The target is a barstar (barnase inhibitor) domain-containing protein from Micrococcales.

Target sequence: MGMTAHVRDFRGEILDRGGRDVRELVDAARRAGLPFLANVDEYDDTVFNRMQAAVVADELHELSHRGLGGPIFDEVLQMIGRTQERPHRYLVFNGD

Starting antibody Fv, with heavy (HC) and light (LC) chains each numbered sequentially: VH: QVQLVQSGAEVKKPGASVKVSCKASGYTFTEYLMHWVRQAPGQGLEYMGWINPENGNTNYAQKFQGRVTMTRDTSISTVYMEVRRLRSDDTAVYYCATLIRRNMVWGQGTLVTVSS VL: DIVMTQSPSSLSASVGDRVTITCRASQNVYLFVHWYQHEPGKAPKLLIYAADNLQGGVTSRFSGSGSGTDFTLTISTLQPEDFATYYCLQDLNSRFTFGGGTKVDIK

Structure prediction before any mutation:
């Protein structure tokens, strides 16, 4: 029922798995016109490479200055940090 | 143009309270957080916390938790910051600030002097 | 709260010197550290945002580096207008914390 995020490598191994529902975060991004998060698919997986994940981090920063924050924000930022540590890591949003 | 205009200087005794206002113009007041920062004489900038003008939610820095209250009046695009139980080391210039797409806009500052 | 430990607290330098200022965060703040120049009586001026991005209109003598917990501001060739106080700021989750500041004085 919920939308979640995780980090995987090029072999498909999950390196970090979020447990929080990110739907409200994605909905806020759509209202704010933040194109990377706004394009997260409600039903299918959405995959961001490490360069695109850096753009998602920038969008999260904008949302935080609009008053969105808390544990889900921290969880997704941490996963983005994992994608920046090594090449060929991906941030994945799992559709419902 | 984005502008933040604060209330005038205050002189208070220890133990009193002070309430500083910050009136915003030039942007959608409810869309961005309002931050409060102070600078004591000879000291660096000290973050106090924020208020979300849309819903009135606040988040205070740990040092100020329990002594600071922030409120807003959306009909006049104004936030208020109150410090209670003032001490001499609360003497500082108090600033409101808002951050819009990396542009930090500051109020002109309000000097609060706490002396016996 | 995230503590930002800035060093040095002050330094004396001559025009033309290379100046390096550091900030250490008490926890991972990713790239969300910004550097400001502050002169008494004026609003702080943004120099570097998100660790290493030069703000538009700011001279390229300023540069930033770092990620995670350790961040550096560098002034490559100090000029007379650069004598000011510098602050790092983290704004993870919109909750700002400032470093203690570094006053750069003329030698």
């Amino acid at each position: 029922m919920g939308m979640t995020a995780h980090v995987r490598d090029f072999r498909g191994e999950i390196l970090d798995r979020g447990g929080r529902d990110v739907r409200e975060l994605v909905d806020a991004a759509r209202r704010a016109g933040l194109p990377f998060l706004a394009n997260v698919d409600e039903y299918d997986d959405t995959v961001f490479n490490r360069m695109q994940a850096a753009v998602v981090a920038d969008e999260l920063h904008e949302l935080s200055h609009r008053g969105l924050g808390g544990p889900i924000f921290d969880e997704v930022l941490q996963m983005i940090g994992r994608t920046q540590e090594r090449p060929h890591r991906y941030l994945v949003f799992n559709g419902d | 143009q984005v502008q933040l205009v604060q209330s005038g200087a205050e002189v208070k005794k220890p133990g009193a309270s002070v309430k500083v206002s910050c009136k915003a113009s030039g942007y959608t007041f409810t869309e961005y957080l309002m931050h409060w920062v102070r600078q004591a004489p000879g000291q660096g900038l000290e973050y106090m916390g924020w208020i979300n003008p849309e819903n009135g939610n606040t988040n205070y820095a740990q040092k100020f938790q329990g002594r600071v209250t922030m409120t807003r009046d959306t009909s006049i695009s104004t936030v208020y910051m109150e410090v209670r139980r003032l001490r001499s080391d609360d003497t500082a210039v108090y600033y409101c600030a808002t951050l819009i797409r990396r542009n930090m806009v500051w109020g002109q500052g309000t000097l609060v002097t706490v002396s016996s | 709260d995230i503590v930002m430990t800035q060093s040095p607290s002050s330094l004396s330098a001559s025009v033309g010197d290379r100046v390096t200022i550091t900030c250490r965060a008490s926890q991972n703040v990713y790239l969300f550290v910004h550097w400001y120049q502050h002169e008494p009586g004026k609003a702080p001026k943004l120099l570097i945002y998100a660790a290493d991005n030069l703000q538009g209109g700011v001279t390229s003598r300023f540069s930033g580096s770092g990620s995670g917990t350790d961040f550096t501001l560098t002034i490559s060739t100090l000029q007379p207008e650069d004598f000011a106080t510098y602050y790092c700021l983290q704004d993870l989750n919109s909750r700002f914390t400032f470093g203690g500041g570094t006053k750069v004085d003329i030698k």

All structures and binding outcomes here are computed predictions, not measurements.

The HC R101I/LC D91N/LC F96Y variant loses much of its predicted affinity. In the starting design, LC Asp91 hydrogen-bonds to target His61 and His65, LC Phe96 rests against that same His65, and HC Arg101 only grazes target Glu62. The variant cannot be placed reliably on the target, so its contacts are unknown. Trading a carboxylate for an amide may weaken the bonds to the histidines, though any of the three mutations could be responsible. The starting design remains the incumbent, the best so far and the parent of the next variant.

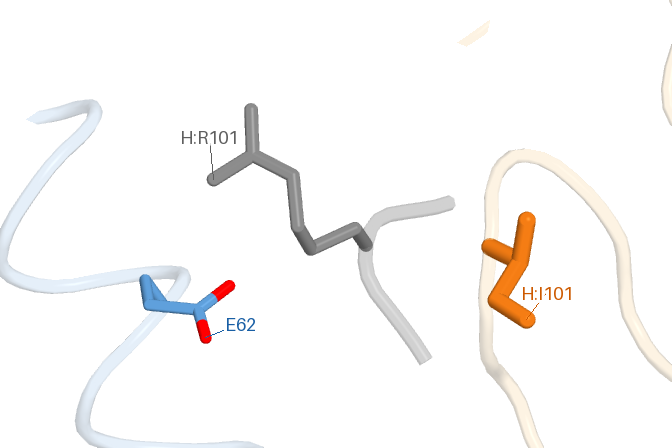
HC R101I is overlaid on the earlier pose near target Glu62, with the old side chain gray, the new one orange and the target residue blue. The close-ups each come from a single predicted structure, whose polar contacts are dashed; the text follows the consensus of the predictions, so the two can differ.

The HC E31D/HC R101E/LC D91N change seems to hurt predicted binding badly. HC Glu31 forms a salt bridge with target Arg66, and aspartate keeps that charge on a shorter arm. Glutamate at HC 101 would put an acid near target Glu62. No dependable complex emerges, and the recurrence of LC D91N casts suspicion on that mutation without isolating it.

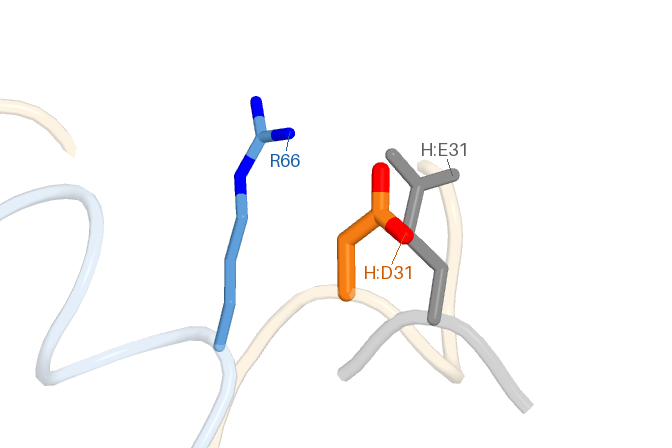
HC E31D is shown with target Arg66.

With HC L33S/LC Y30V/LC F32W, modelled target engagement falls far below the incumbent's. HC Leu33 lies against target His65 and Gly67, LC Tyr30 against target Leu77, Gln78 and Gly81, and LC Phe32 against target Ala57, His61 and Leu77. Shrinking two of these side chains while enlarging the third plausibly spoils the fit, although the new arrangement is unresolved.

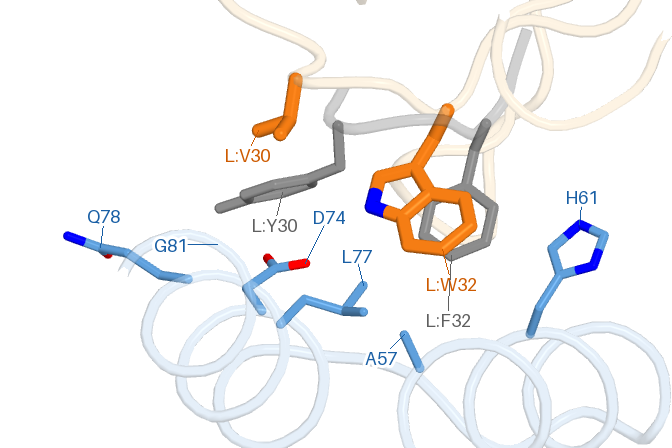
LC F32W/Y30V is overlaid on the earlier pose beside target Ala57, His61, Leu77 and Gln78.

Consider LC F32L/N93M/S94R, which is predicted to weaken binding greatly. It removes the aromatic ring at LC 32 along with two small polar residues: LC Asn93, which hydrogen-bonds to target Asp74, and LC Ser94, which bonds to the backbone of target Ser64 and His65. Arginine may be too large for so close an approach, but there is no trustworthy pose to confirm it.

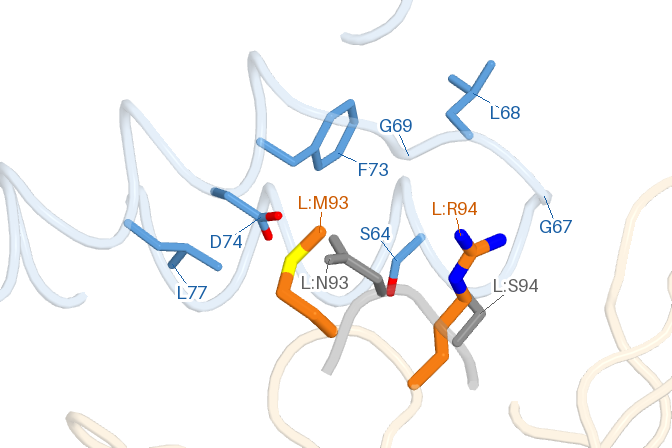
LC S94R/N93M appears with target Ser64, Gly67, Phe73 and Asp74.

Carrying LC D91N/S94N, the binder is expected to bind far less readily. Both original residues hydrogen-bond to the target helix that bears His61, Ser64 and His65. Asparagine can form such bonds too, yet the variant finds no settled position. Polarity alone therefore seems insufficient, with charge or geometry mattering at one or both sites.

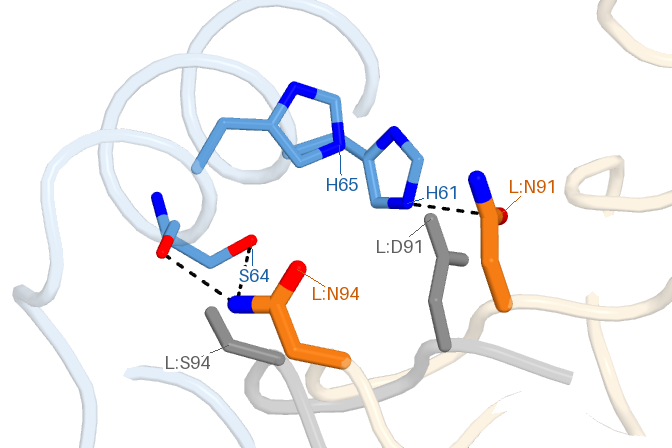
LC S94N/D91N is drawn with target His61, Ser64 and His65.

The HC L33H/LC L92Y variant suffers a large loss of predicted affinity. Histidine puts a rigid, polar ring where HC Leu33 meets target His65 and Gly67, while tyrosine adds bulk where LC Leu92 just brushes target Leu77. Either could disturb the fit, and the modelled complex is too uncertain to say which.

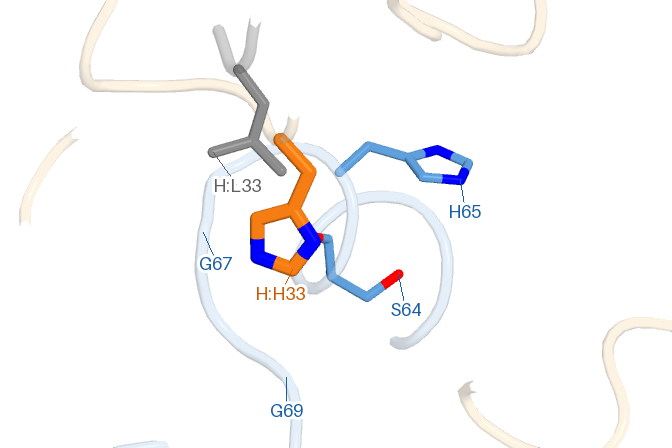
HC L33H is shown with target Ser64, His65, Gly67 and Gly69.

The HC E31Q/LC L92Y/LC S94E change appears to do severe harm to computed binding. Glutamine lacks the charge that pairs HC Glu31 with target Arg66, and glutamate cannot donate a hydrogen bond to the target backbone as LC Ser94 can. The bulky tyrosine at LC 92 also returns. Without a credible pose, all three remain suspects.

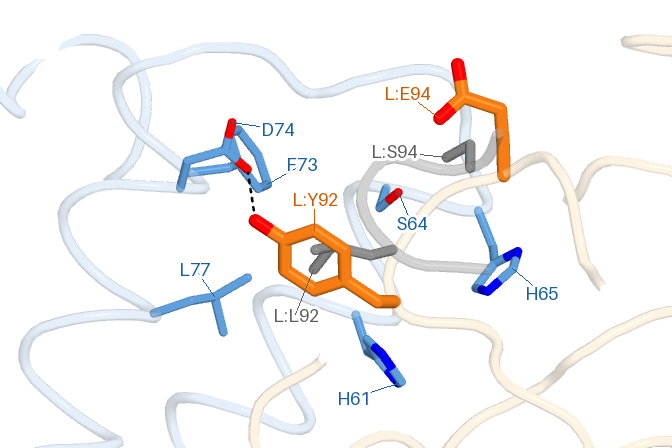
LC S94E/L92Y appears with target His61, Ser64, His65, Asp74 and Leu77.

For HC L99F/LC D91G/LC S94D, predicted engagement is sharply reduced relative to the incumbent. All three original residues contact target His65. Phenylalanine enlarges a hydrophobic contact, glycine deletes the carboxylate that holds both target histidines, and aspartate brings a charge close to the target backbone. The two LC mutations look chemically more disruptive, but no reliable structure shows their effect.

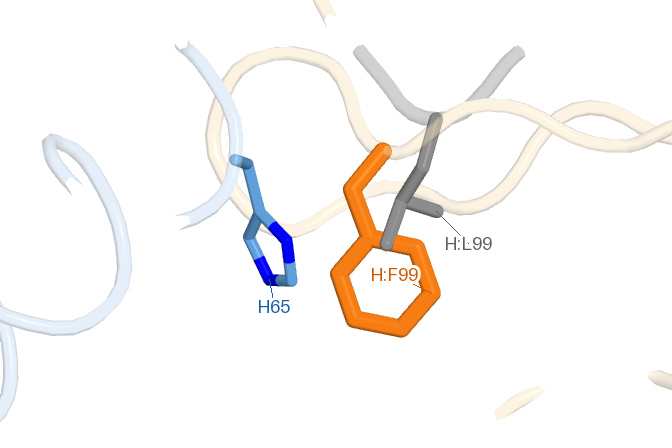
HC L99F is drawn with target His65.

Consider HC L99F/LC L92K, which is predicted to help binding. Where HC Leu99 touches only target His65, phenylalanine reaches His61 as well, suggesting that a broad ring suits this histidine pair. At LC 92, a glancing contact with target Leu77 becomes one with target Asp74, whose charge complements lysine. Either mutation may supply the gain, and the preceding variant's loss now looks more attributable to its LC changes. This variant becomes the incumbent.

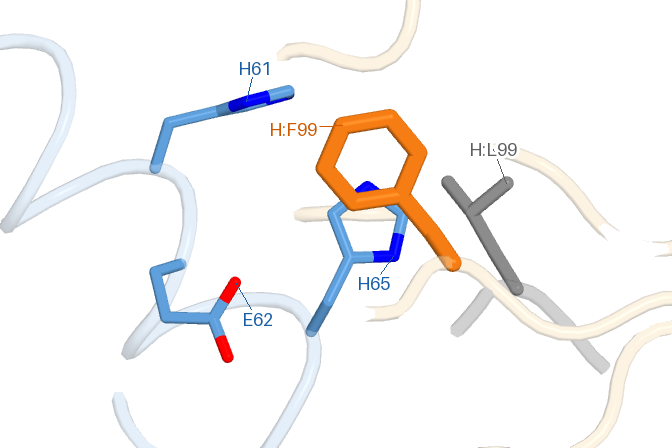
HC L99F is shown with target His61, Glu62 and His65.

With HC L33V/HC R102Y/LC H34A, the binder is expected to bind much less readily. In the incumbent, HC Leu33 adds a backbone-to-backbone hydrogen bond with target His65 to its packing, HC Arg102 forms a salt bridge with target Asp58, and LC His34 lightly touches target His61. The variant has no well-defined pose. Tyrosine cannot keep the ion pair, and the shorter, beta-branched valine may fit poorly in leucine's place.

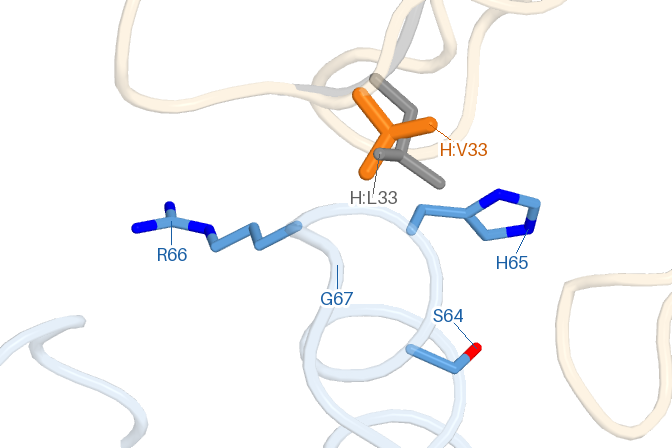
HC L33V appears with target Ser64, His65, Arg66 and Gly67.

The HC E54D/LC F32Y variant roughly keeps its predicted affinity. HC 54 makes no lasting target contact with either side chain. LC Tyr32 retains the packing against target Ala57 and His61 but loses Leu77. Elsewhere, HC Tyr32 gains contact with target His65, and LC Asp91 and Lys92 gain backbone hydrogen bonds to target His61. Against this, that histidine loses its earlier bond to LC Asp91 and its contact with HC Phe99, and HC Arg101 loses a backbone bond to target Glu62. The exchanges appear to cancel, and neither mutation is kept.

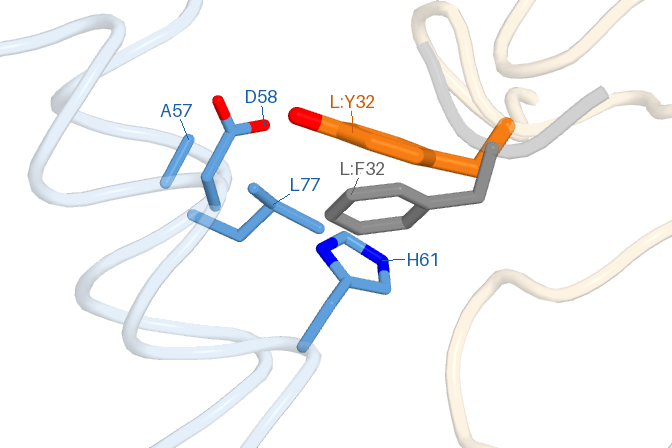
LC F32Y is drawn with target Ala57, Asp58, His61 and Leu77.

The HC F99Y/HC I100T/LC F32R change seems to damage modelled binding heavily. It makes three hydrophobic positions more polar: HC Phe99 at the target histidines, HC Ile100 at the fringe of target Glu62, and LC Phe32 over target Ala57, His61 and Leu77. Burying arginine on that largely nonpolar patch would probably be costly, although the new contacts cannot be established.

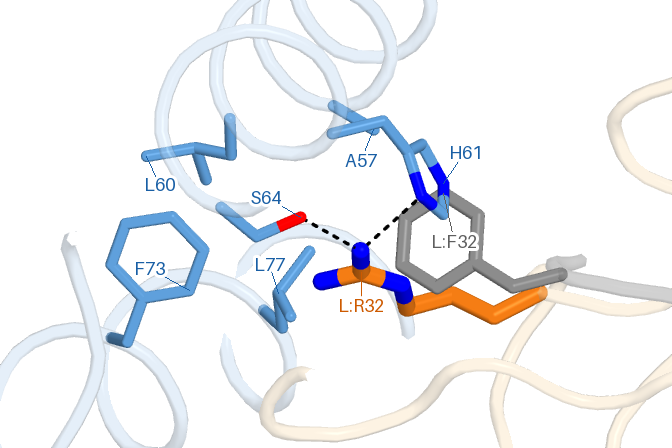
LC F32R is shown with target Ala57, Leu60, His61, Phe73 and Leu77.

Under HC F99Y/HC I100R/LC D91S, computed engagement drops far below the incumbent's. HC Phe99 and LC Asp91 both meet target His61 and His65, so that site is altered twice, while arginine replaces a marginal contact with target Glu62. No convincing complex results. Serine may be too short to span the histidines, and the added hydroxyl at HC 99, shared with the preceding variant, may also be unwelcome.

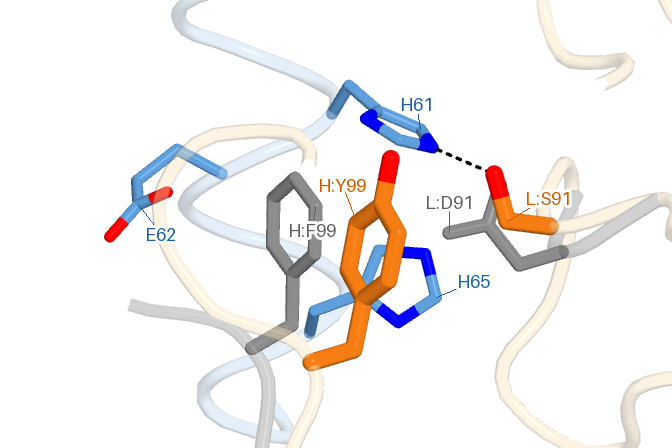
LC D91S/HC F99Y appears with target His61, Glu62 and His65.

Consider HC E31D/HC M104S/LC F32Y, which improves predicted binding. HC Asp31 keeps the salt bridge to target Arg66 and now packs against it too. LC Tyr32 hydrogen-bonds to the backbone of target Ala57 while its ring covers His61 and Leu77. HC 104 has no persistent target contact before or after. Nearby, HC Tyr32 gains contact with target His65, LC Asp91 adds a backbone bond to target His61, and LC Ser94 trades packing on target Ser64 for a bond to its backbone. HC Phe99 releases target His61, and LC Phe96 releases target His65. Since LC F32Y brings no net gain alongside HC E54D, the tyrosine cannot simply take the credit. All three mutations pass into the new incumbent.

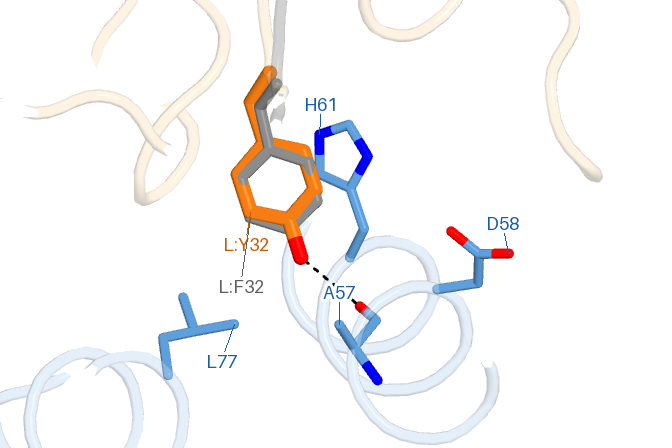
LC F32Y is shown with target Ala57, Asp58, His61 and Leu77.

Carrying LC L31P/D52S/N93G, the binder is expected to bind more readily. Neither LC 31 nor LC 52 holds a steady target contact in either form, and glycine gives up the faint contacts of LC Asn93 with target Phe73 and Asp74. LC Ser94 also loses its hydrogen bonds to target Ser64, and HC Tyr32 its packing against target Glu62. The contacts do not explain the gain, though proline and glycine might favor a suitable loop shape. This variant becomes the incumbent.

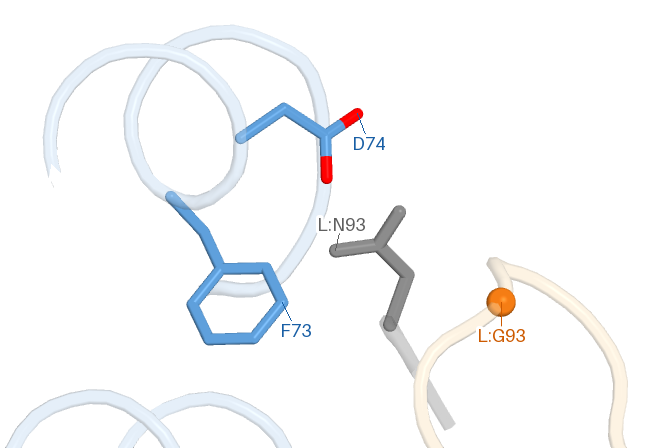
LC N93G is drawn with target Phe73 and Asp74.

The HC E54D/N57E variant loses a great deal of predicted affinity. Neither position engages the target consistently before or after, yet the salt bridge between LC Lys92 and target Asp74 disappears. The added negative charge may act at a distance on a target surface with several acidic residues, but direct contacts offer no explanation. Both mutations are discarded.

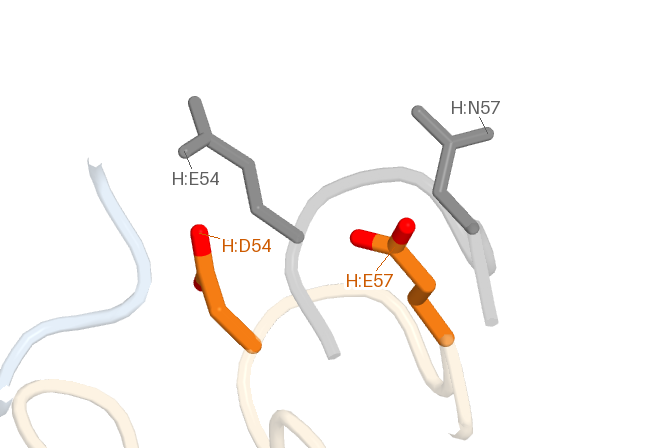
HC E54D/N57E is shown with no target residue near enough to draw.

The best design overall combines HC E31D/L99F/M104S with LC L31P/F32Y/D52S/L92K/N93G. Its interface is modelled with confidence, and its predicted binding is far better than that of the starting design.

Final sequence: VH: QVQLVQSGAEVKKPGASVKVSCKASGYTFTDYLMHWVRQAPGQGLEYMGWINPENGNTNYAQKFQGRVTMTRDTSISTVYMEVRRLRSDDTAVYYCATFIRRNSVWGQGTLVTVSS VL: DIVMTQSPSSLSASVGDRVTITCRASQNVYPYVHWYQHEPGKAPKLLIYAASNLQGGVTSRFSGSGSGTDFTLTISTLQPEDFATYYCLQDKGSRFTFGGGTKVDIK

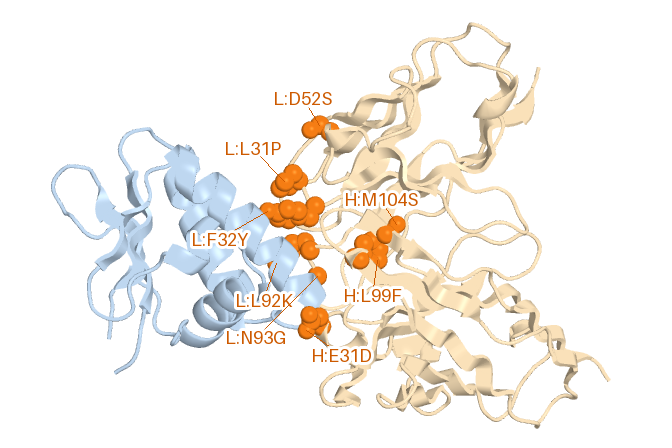
The whole final complex has the target in pale blue, the binder in pale orange and the side chains that differ from the start as orange spheres.

The predictions favor a binder that surrounds target His61 and His65 with a carboxylate and well-fitted hydrophobic side chains. LC Asp91 hydrogen-bonds to both, and framework LC Tyr49 adds a bond to target His61. HC Phe99 lies against target His65, while HC Leu33 bonds to that residue's backbone and covers target Gly67. LC 32 suits phenylalanine or tyrosine, which shares target Leu77 with LC Tyr30. Around this core, the predictions favor complementary charges: an acid at HC 31 for target Arg66, supported by HC Tyr32, arginine at HC 102 for target Asp58, and lysine at LC 92 for target Asp74.

They disfavor variants that replace LC Asp91 or HC Leu33, enlarge LC Ser94, put tyrosine at HC 99 or LC 92, place tryptophan, leucine or arginine at LC 32, or add an acid at HC 57. Because every mutation is tried in company, these cautions are firmest where the same position recurs in several predicted losses, as LC Asp91 does.